Side-chain replacements in a minibinder directed at an actinomycete thioesterase

The target is a thioesterase from Actinomycetes, or possibly one domain of it. Its site is a largely hydrophobic helical surface bordered by loop and strand residues.

Target sequence: MALFKSKPVASKNELALRSTLVGKAWLRLGGTLLGRIAFSAAFALKAPYFATITPYVRKVEPGRAEISAPSWFFTHNHIGTFHAIASCNAAEAAMGLVMEASTPSTHRWLPKGMTVNYLKIVKGGVRATASLPENFDFSAITEGTDVPVAISIIDAEGNEVVNGTITTWVSPKPPRG

Starting binder, with 63 residues and three helices: EDEEEEKLIEKLMRYLALLAQSGDPEGMQKFIEILIDFMENNPDDDDEEAMEKLDREFRRVFS

Backbone model:
């Protein structure tokens, strides 16, 4: 049972994550390897196009998410390196996670644009990180607003191979009725 | 994250990718259920026992 419910004080990250369905799911599942695999599978089931890059969700925090995508047959281009569009898919997956984990129920979001820079040939798999601006406050948004999500993708050696921005359109939800 | 954990991640995520590419959302849901049930029934298993039990269950269901 909730043996330690009253003992540990929830961290700020835990309180923020409890505010969204994605964040709550991550708090339940993200602490173990099998839980992260289950979370990743649920994500791919909900958005099945992402399954083409076999995304494994490594971290979900307020305003930040990280996924990895392995190098294998379906992520390769014709010369055997990680496909450039697979990198964009990974960036989109990370952005979707951070936005679903971070956007409160009073607001909604849509992707609006993507700018990417291919810095290096990608050998092996990738890790993609998506980040909202620091200390981003959704409550300050009273009308439709562009909100940039920073994208950074590293290779297995930690070298940045892709960067860019996904612009989202964030707006308050309309009143009931 | 050690090399054996990465191999397990790769193996299981490949099963998931194949289910998705075959257009099998019920298979993907079963994949998730197997993992959740396993975690609930084996919260203290070490990695070796967990990997063997899980691999057997996946072979049984998805062969």
């Amino acid at each position: 049972m909730a043996l330690f419910k009253s003992k540990p004080v929830a961290s700020k990250n835990e309180l923020a994550l409890r505010s969204t369905l994605v964040g709550k799911a991550w708090l339940r599942l993200g602490g173990t390897l099998l839980g992260r695999i289950a979370f990743s599978a649920a994500f791919a089931l909900k958005a099945p196009y992402f399954a083409t890059i076999t995304p494994y969700v490594r971290k979900v925090e307020p305003g930040r998410a990280e996924i990895s995508a392995p190098s294998w047959f379906f992520t390769h281009n014709h010369i055997g390196t990680f496909h450039a569009i697979a990198s964009c898919n990974a960036a989109e997956a990370a952005m979707g996670l951070v936005m679903e984990a971070s956007t409160p129920s009073t607001h909604r979001w849509l992707p609006k644009g993507m700018t990417v820079n291919y810095l290096k040939i990608v050998k092996g798999g990738v890790r993609a990180t998506a980040s909202l601006p620091e200390n981003f406050d959704f409550s300050a948004i009273t009308e439709g607003t562009d909100v940039p999500v920073a994208i950074s993708i590293i290779d297995a050696e930690g070298n940045e191979v892709v960067n860019g921005t996904i612009t989202t359109w964030v707006s308050p939800k309309p009143p009931r009725g | 994250e050690d090399e054996e954990e990465e191999k397990l991640i790769e193996k299981l995520m490949r099963y998931l990718a194949l289910l998705a590419q075959s257009g099998d959302p019920e298979g993907m849901q079963k994949f998730i259920e197997i993992l959740i049930d396993f975690m609930e029934n084996n919260p203290d298993d070490d990695d070796e026992e967990a990997m063997e039990k899980l691999d057997r269950e996946f072979r049984r269901v998805f062969s």

The site runs from Leu33 and Leu34 through Ile37 and Ala41 to Leu45, with Thr54, Tyr56, Arg58, Trp72 and Phe74 alongside. The binder's first two helices supply most of the initial contacts. All structures and binding effects described here are computed, and experiments might show otherwise. Each variant is built on and compared with the template, the best design so far, which changes only where stated.

1. E5M, E6Q and M13I alter helix 1, where Glu5 touches target Leu33, Glu6 forms a salt bridge with target Arg58, and Met13 lies against target Ser40 and Thr54. Predicted binding is much weaker, and no reliable pose emerges. Losing the charge pair or introducing a stiff, branched isoleucine could be responsible.

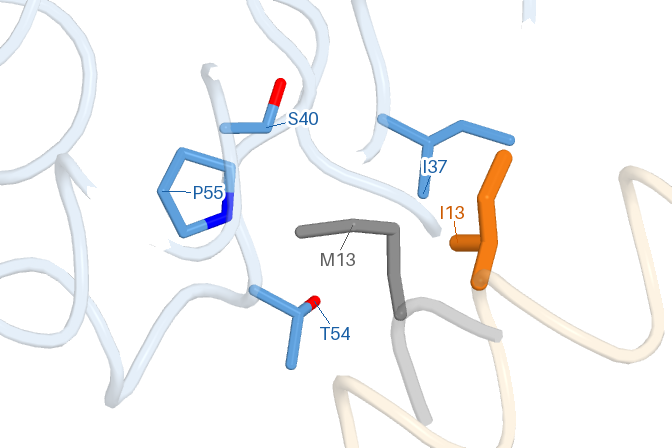
M13I, with the old side chain in gray, the new in orange, and target Ile37, Ser40, Thr54 and Pro55 in blue. Dashes in these pictures mark polar contacts in a single prediction; the text goes by what most predictions agree on, which may be fewer bonds.

2. Q21F replaces a helix 1 glutamine touching target Phe74, and I36W a helix 2 isoleucine grazing target Leu29 and Ala38. Computed binding is essentially unchanged. Phe21 meets target Thr52 and Phe74, and Trp36 meets target Arg28 and Leu29. These gains may be offset as binder Met13 and Met39 lose target Thr54 and Gly35, respectively.

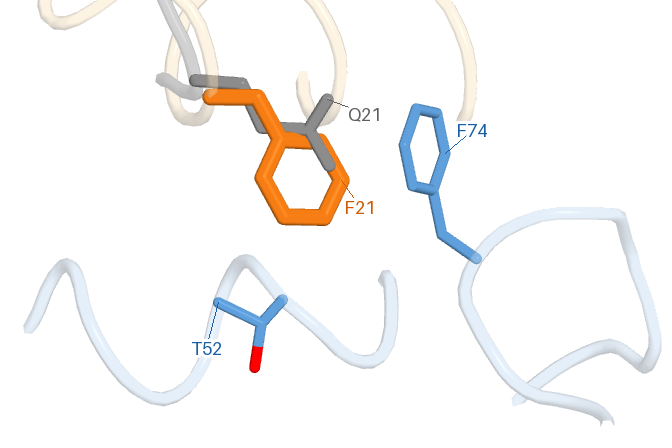
Q21F beside target Thr52 and Phe74.

3. P25Y and M28A fall in helix 2, where Pro25 brushes target Leu45 and Met28 rests on target Ala44 and Leu45. The calculation strongly disfavors the pair and cannot place the binder with confidence. Alanine probably leaves a hydrophobic patch uncovered, although the bulky tyrosine may also interfere.

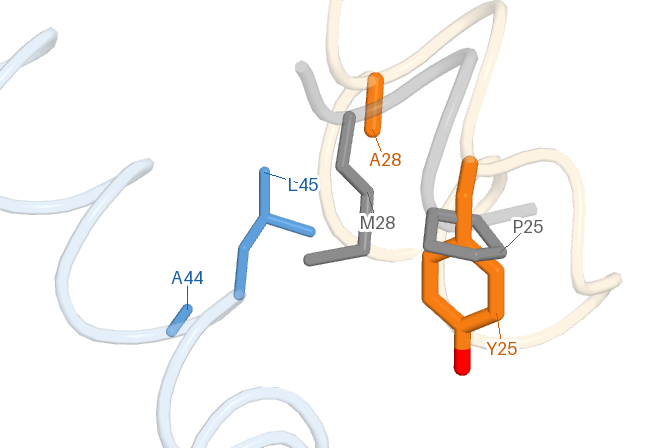
M28A and P25Y near target Ala44 and Leu45.

4. E6D shortens the acid paired with target Arg58, while L35F enlarges a helix 2 residue seated on target Ile37 and Ala38. Computed binding goes down sharply, leaving the pose uncertain. Aspartate may fall short of the arginine, or the phenyl ring may crowd the target helix.

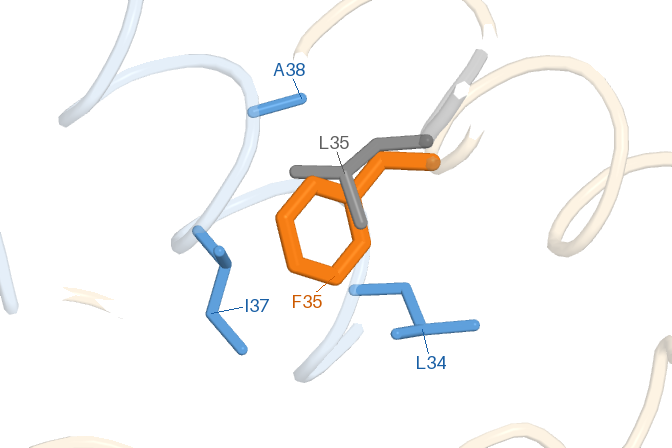
L35F with target Leu34, Ile37 and Ala38.

5. E1M changes the binder's first residue, which has no steady partner, and M39A trims a helix 2 side chain lying on target Leu34 and Gly35. Predicted binding is weaker. No dependable pose is found, but the loss of Met39's nonpolar surface is a plausible cause.

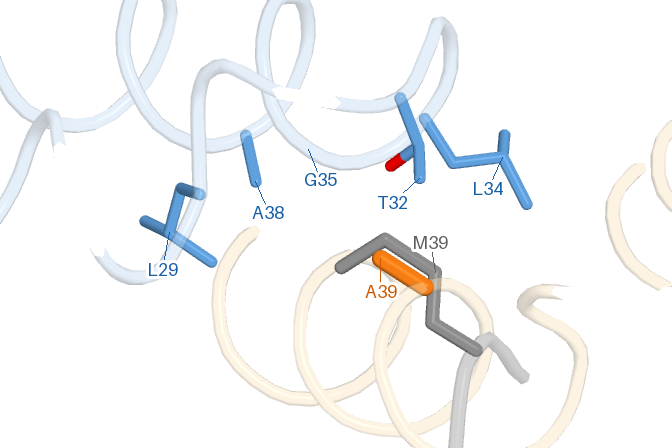
M39A near target Thr32, Leu34 and Gly35.

6. E1M is combined with E5Q and R14Q in helix 1, where Glu5 contacts target Leu33 and Arg14 contacts target Trp72. The variant is disfavored by the calculation. Both glutamines keep those partners and Met1 also reaches target Leu33, so the contacts do not explain the decline.

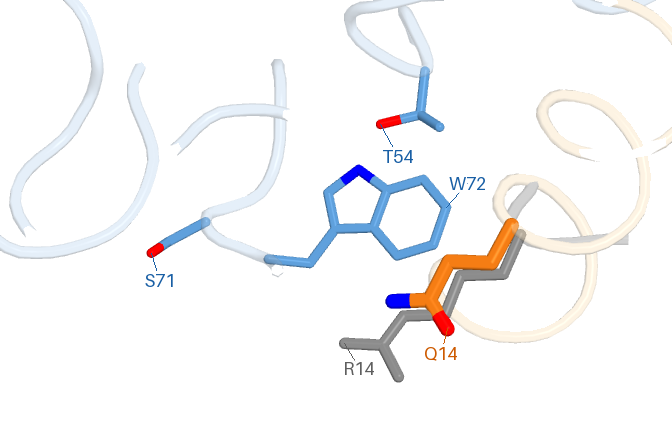
R14Q with target Thr54, Ser71 and Trp72.

7. R14Q, at the position touching target Trp72, is paired with D46A, at a loop position with no steady contact. Computed binding goes up, and this variant becomes the template. Neither new residue holds the target, but binder Met13 gains target Ile37 and binder Met51 gains target Leu34. The benefit appears indirect and cannot be assigned to either replacement.

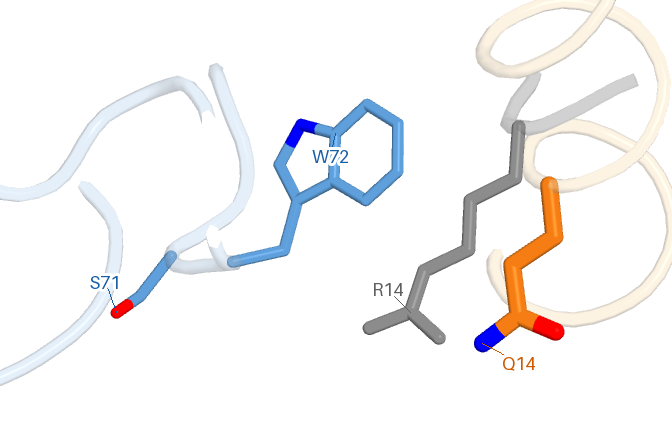
R14Q beside target Ser71 and Trp72.

8. L12F replaces a helix 1 leucine on target Ile37, and M51V a helix 3 methionine on target Leu34. Predicted binding is stronger, and both enter the template. Phe12 keeps the Ile37 contact, whereas Val51 has no lasting partner. The ring may fill space better, though no added contact accounts for the gain.

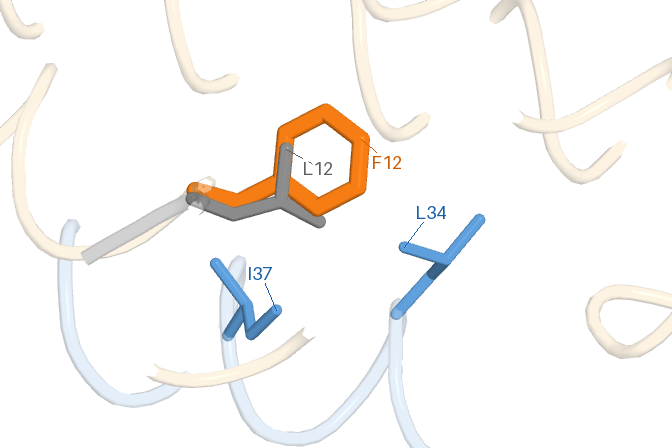
L12F near target Leu34 and Ile37.

9. A20M, Q29K and L35A span the first two helices. Binder Ala20 only grazes target Ala51, Gln29 touches target Leu45, and Leu35 covers target Ile37 and Ala38. The calculation favors the variant, making it the template. Met20 reaches target Ala44, Ala51, Thr54 and Pro55, Lys29 merely skims Leu45, and Ala35 meets Leu34. Binder Met28 gains target Ala41 and Ala46 gains target Leu3, while Phe12 loosens from target Ile37 and Met13 leaves target Ser40 and Thr54. Flexible Met20 plausibly fills a vacant hollow, although its contribution is not isolated.

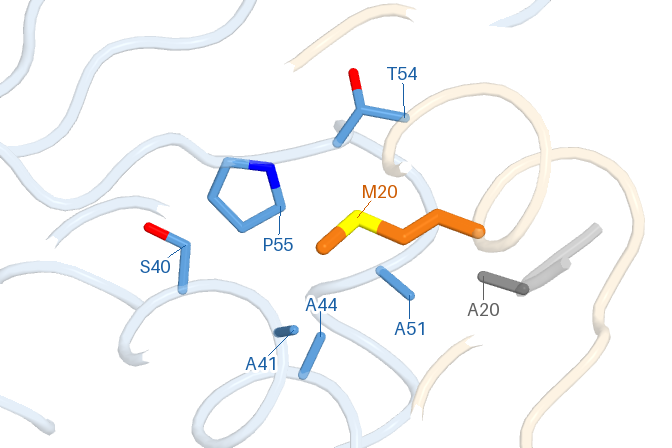
A20M among target Ala44, Ala51, Thr54 and Pro55.

10. M39S replaces the methionine on target Leu34 and Gly35, and D47L a loop aspartate without a steady partner. Computed binding goes down steeply. Ser39 still touches Leu34 and hydrogen-bonds to target Thr32, and Leu47 meets target Leu33. However, the binder shifts, and its Met20 loses target Ala44 and Thr54. The hydrogen bond apparently cannot repay the disturbed packing.

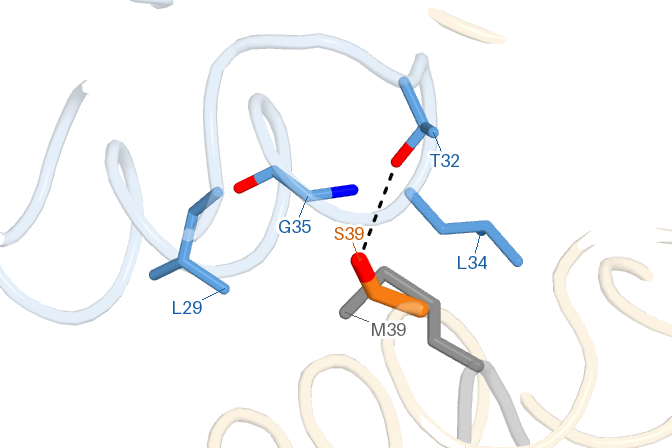
M39S with target Leu29, Thr32, Leu34 and Gly35.

11. F12I and F31L remove binder rings that touch target Ile37, Phe12 lightly and Phe31 more fully, while E48D shortens a helix 3 acid with no regular contact. Predicted binding is far weaker, with no trustworthy pose. The rings may support both the interface and the binder's own core.

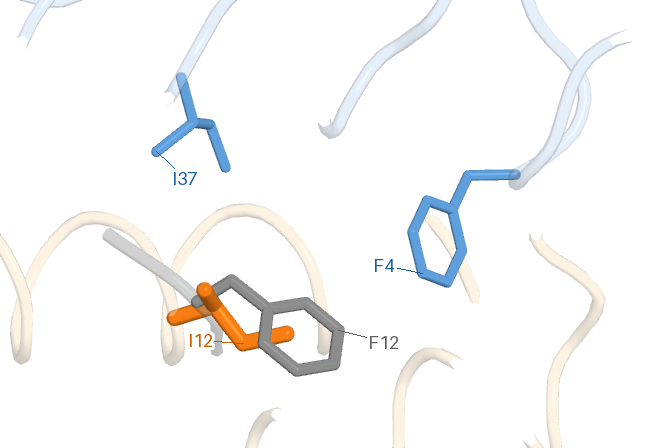
F12I overlaid on the template's pose, with target Phe4 and Ile37.

12. E3P and A17F alter helix 1, where Glu3 has no steady partner and Ala17 sits against target Thr54. The pair is heavily disfavored by the calculation. Phe17 touches target Thr54, Trp72 and Phe74, but the pose moves. Binder Glu5 and Glu6 lose the template's salt bridges to target Arg36 and Arg127, and Met20 loses target Ala44. The ring may wedge the helix aside, or proline may disturb its first turn.

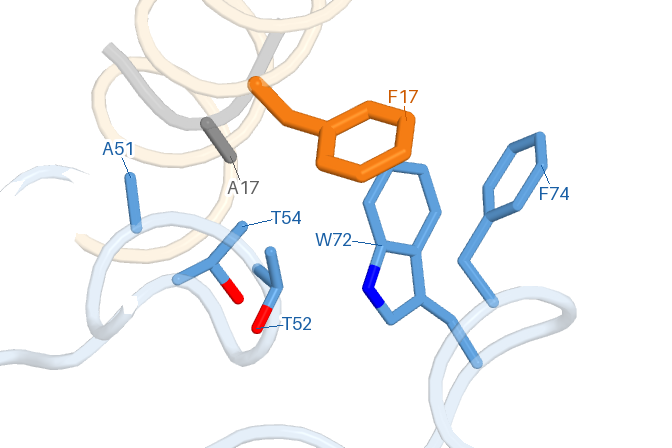
A17F with target Thr54, Trp72 and Phe74.

13. E5I removes the acid paired with target Arg36, and F38L a helix 2 ring lying on target Leu34. Computed binding goes down. In a shifted pose, Ile5 meets target Leu33, Leu38 scarcely reaches Leu34, and binder Glu6 and Met20 lose target Arg127 and Ala44, respectively. Lost charge pairing and thinner packing may both contribute.

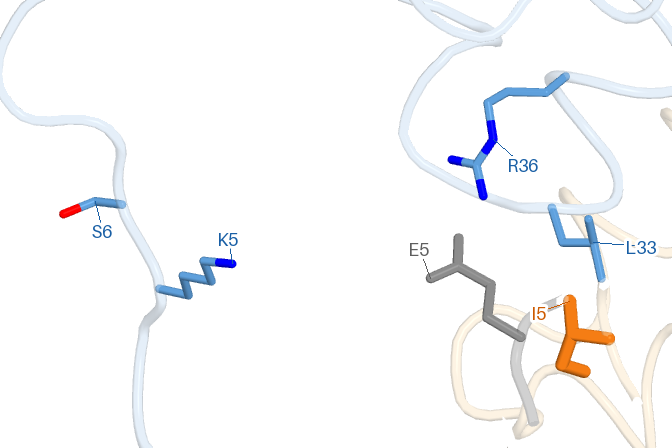
E5I near target Leu33 and Arg36.

14. E1M and E10T replace binder glutamates that make no persistent contact with the target. Predicted binding is much weaker, and the pose is unresolved. Contacts offer no explanation, though threonine's low helix propensity or the reduced negative charge might matter.

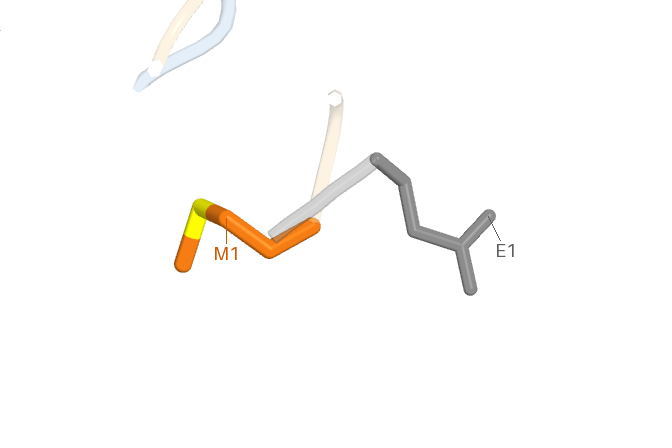
E1M overlaid on the template's pose, with no target residue close enough to draw.

15. E1M is joined by K30E, a charge reversal in helix 2; neither original residue steadily touches the target. The calculation strongly disfavors this variant. The new residues also lack partners, leaving the result unexplained. Every variant containing E1M has lost ground, but none tests it alone.

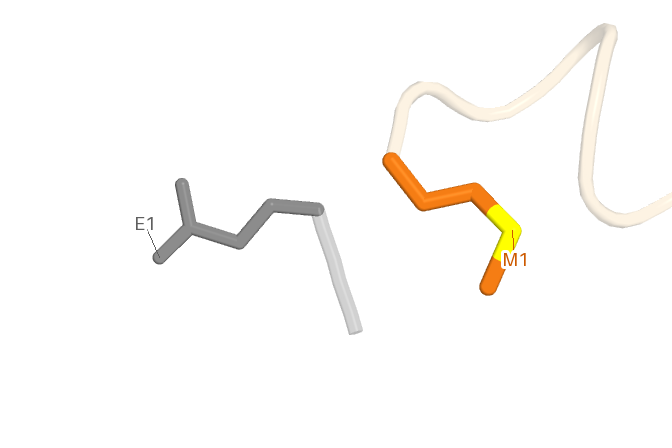
E1M, with no target residue within drawing range.

16. L16F enlarges a helix 1 residue resting on target Ala41, and D47L replaces the unengaged loop aspartate. Computed binding goes down markedly. Phe16 spans target Ala41 and Ala44, and Leu47 meets target Leu33, but the binder moves, separating its Met20 from Ala44 and its Glu5 from target Arg36. The ring may compete with Met20, or Leu47 may pull the binder aside, since variant 10 also carries it and shifts.

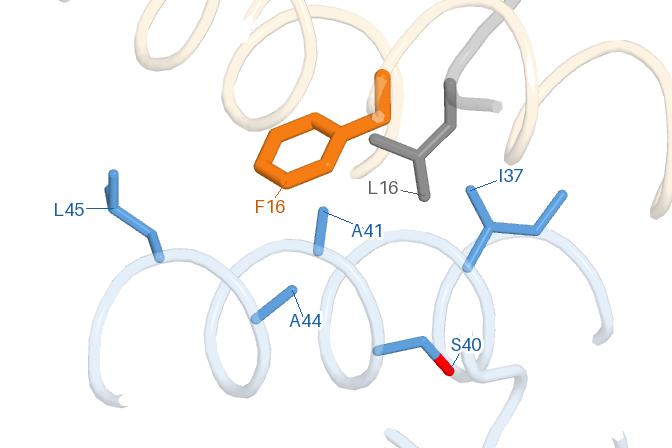
L16F with target Ile37, Ala41, Ala44 and Leu45.

17. I36T changes a residue at the fringe of target Arg28, and A46K a loop residue touching target Leu3. Predicted binding stays about level, and the template is retained. Thr36 brushes target Ala38 and Lys46 has no stable partner, suggesting that the original contacts contribute little.

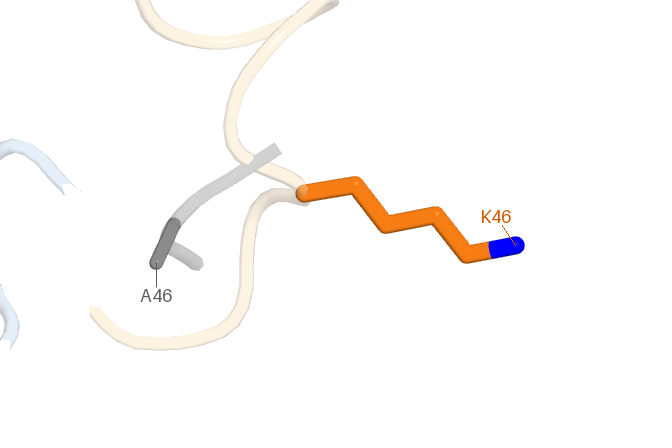
A46K, with the template overlaid on the new pose and no target residue near enough to draw.

18. I9T replaces a helix 1 isoleucine set against target Leu33 and Tyr56, and A35K an alanine against target Leu34. Predicted binding is far weaker, and the binder has no convincing placement. Either a hydroxyl or a long, charged side chain would probably be costly to bury on this nonpolar surface.

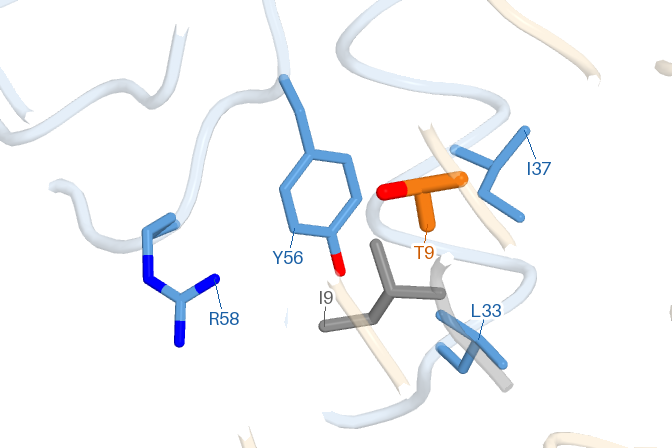
I9T among target Leu33, Ile37, Tyr56 and Arg58.

19. I9V, A17F and M28V alter residues that touch, respectively, target Leu33 and Tyr56, target Thr54, and target Ala41, Ala44 and Leu45. The combination is strongly disfavored by the calculation and yields no reliable pose. The valines may be too short to preserve packing, while Phe17 may crowd the interface, as suspected in variant 12.

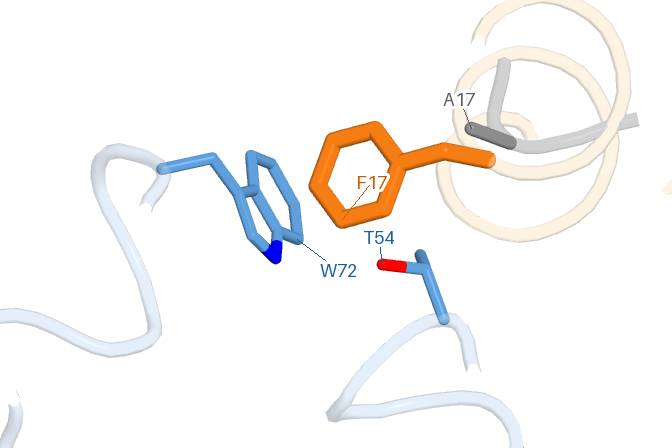
A17F overlaid on the template's pose, with target Thr54 and Trp72.

The best design is variant 9, which carries L12F, R14Q, A20M, Q29K, L35A, D46A and M51V. Its predicted binding is much stronger than that of the starting binder, and its interface is modelled with confidence.

Final sequence: EDEEEEKLIEKFMQYLALLMQSGDPEGMKKFIEIAIDFMENNPDDADEEAVEKLDREFRRVFS

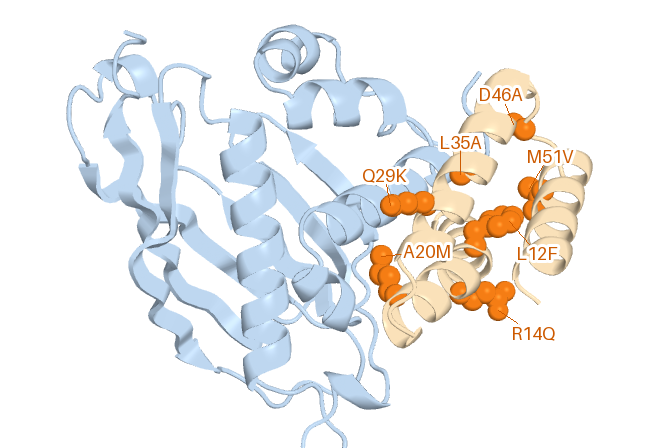
The final complex, with the target in pale blue, the binder in pale orange and side chains that differ from the start as orange spheres.

The predictions favor a binder that covers this target's helical surface with closely fitted nonpolar side chains. On helix 1, aliphatic Ile9, Met13 and Leu16 cover target Leu33, Tyr56, Ile37 and Ala41, small Ala17 sits against target Thr54, and long, flexible Met20 reaches target Ala44, Ala51 and Pro55. On helix 2, Met28, aromatic Phe31 and Ile32 cover the target from Ile37 to Leu45. Binder Ala35, Phe38 and Met39 join Leu54 of helix 3 around target Leu34. At the edge, glutamates are favored at binder positions 5 and 6, the first pairing with target Arg36 and the second with Arg58 and Arg127.

Because the replacements come in groups, the preferences of single positions remain inferences. The predictions generally disfavor variants that shorten or add polarity to binder positions 9, 28, 31, 38 and 39, alter those two glutamates, or put bulky residues at 16, 17 or 35. Added hydrophobic residues at peripheral positions 1 and 47 also accompany weaker predicted binding. Preserving the template's fit, including binder Met20 against target Ala44, is favored over gaining contacts that shift the pose.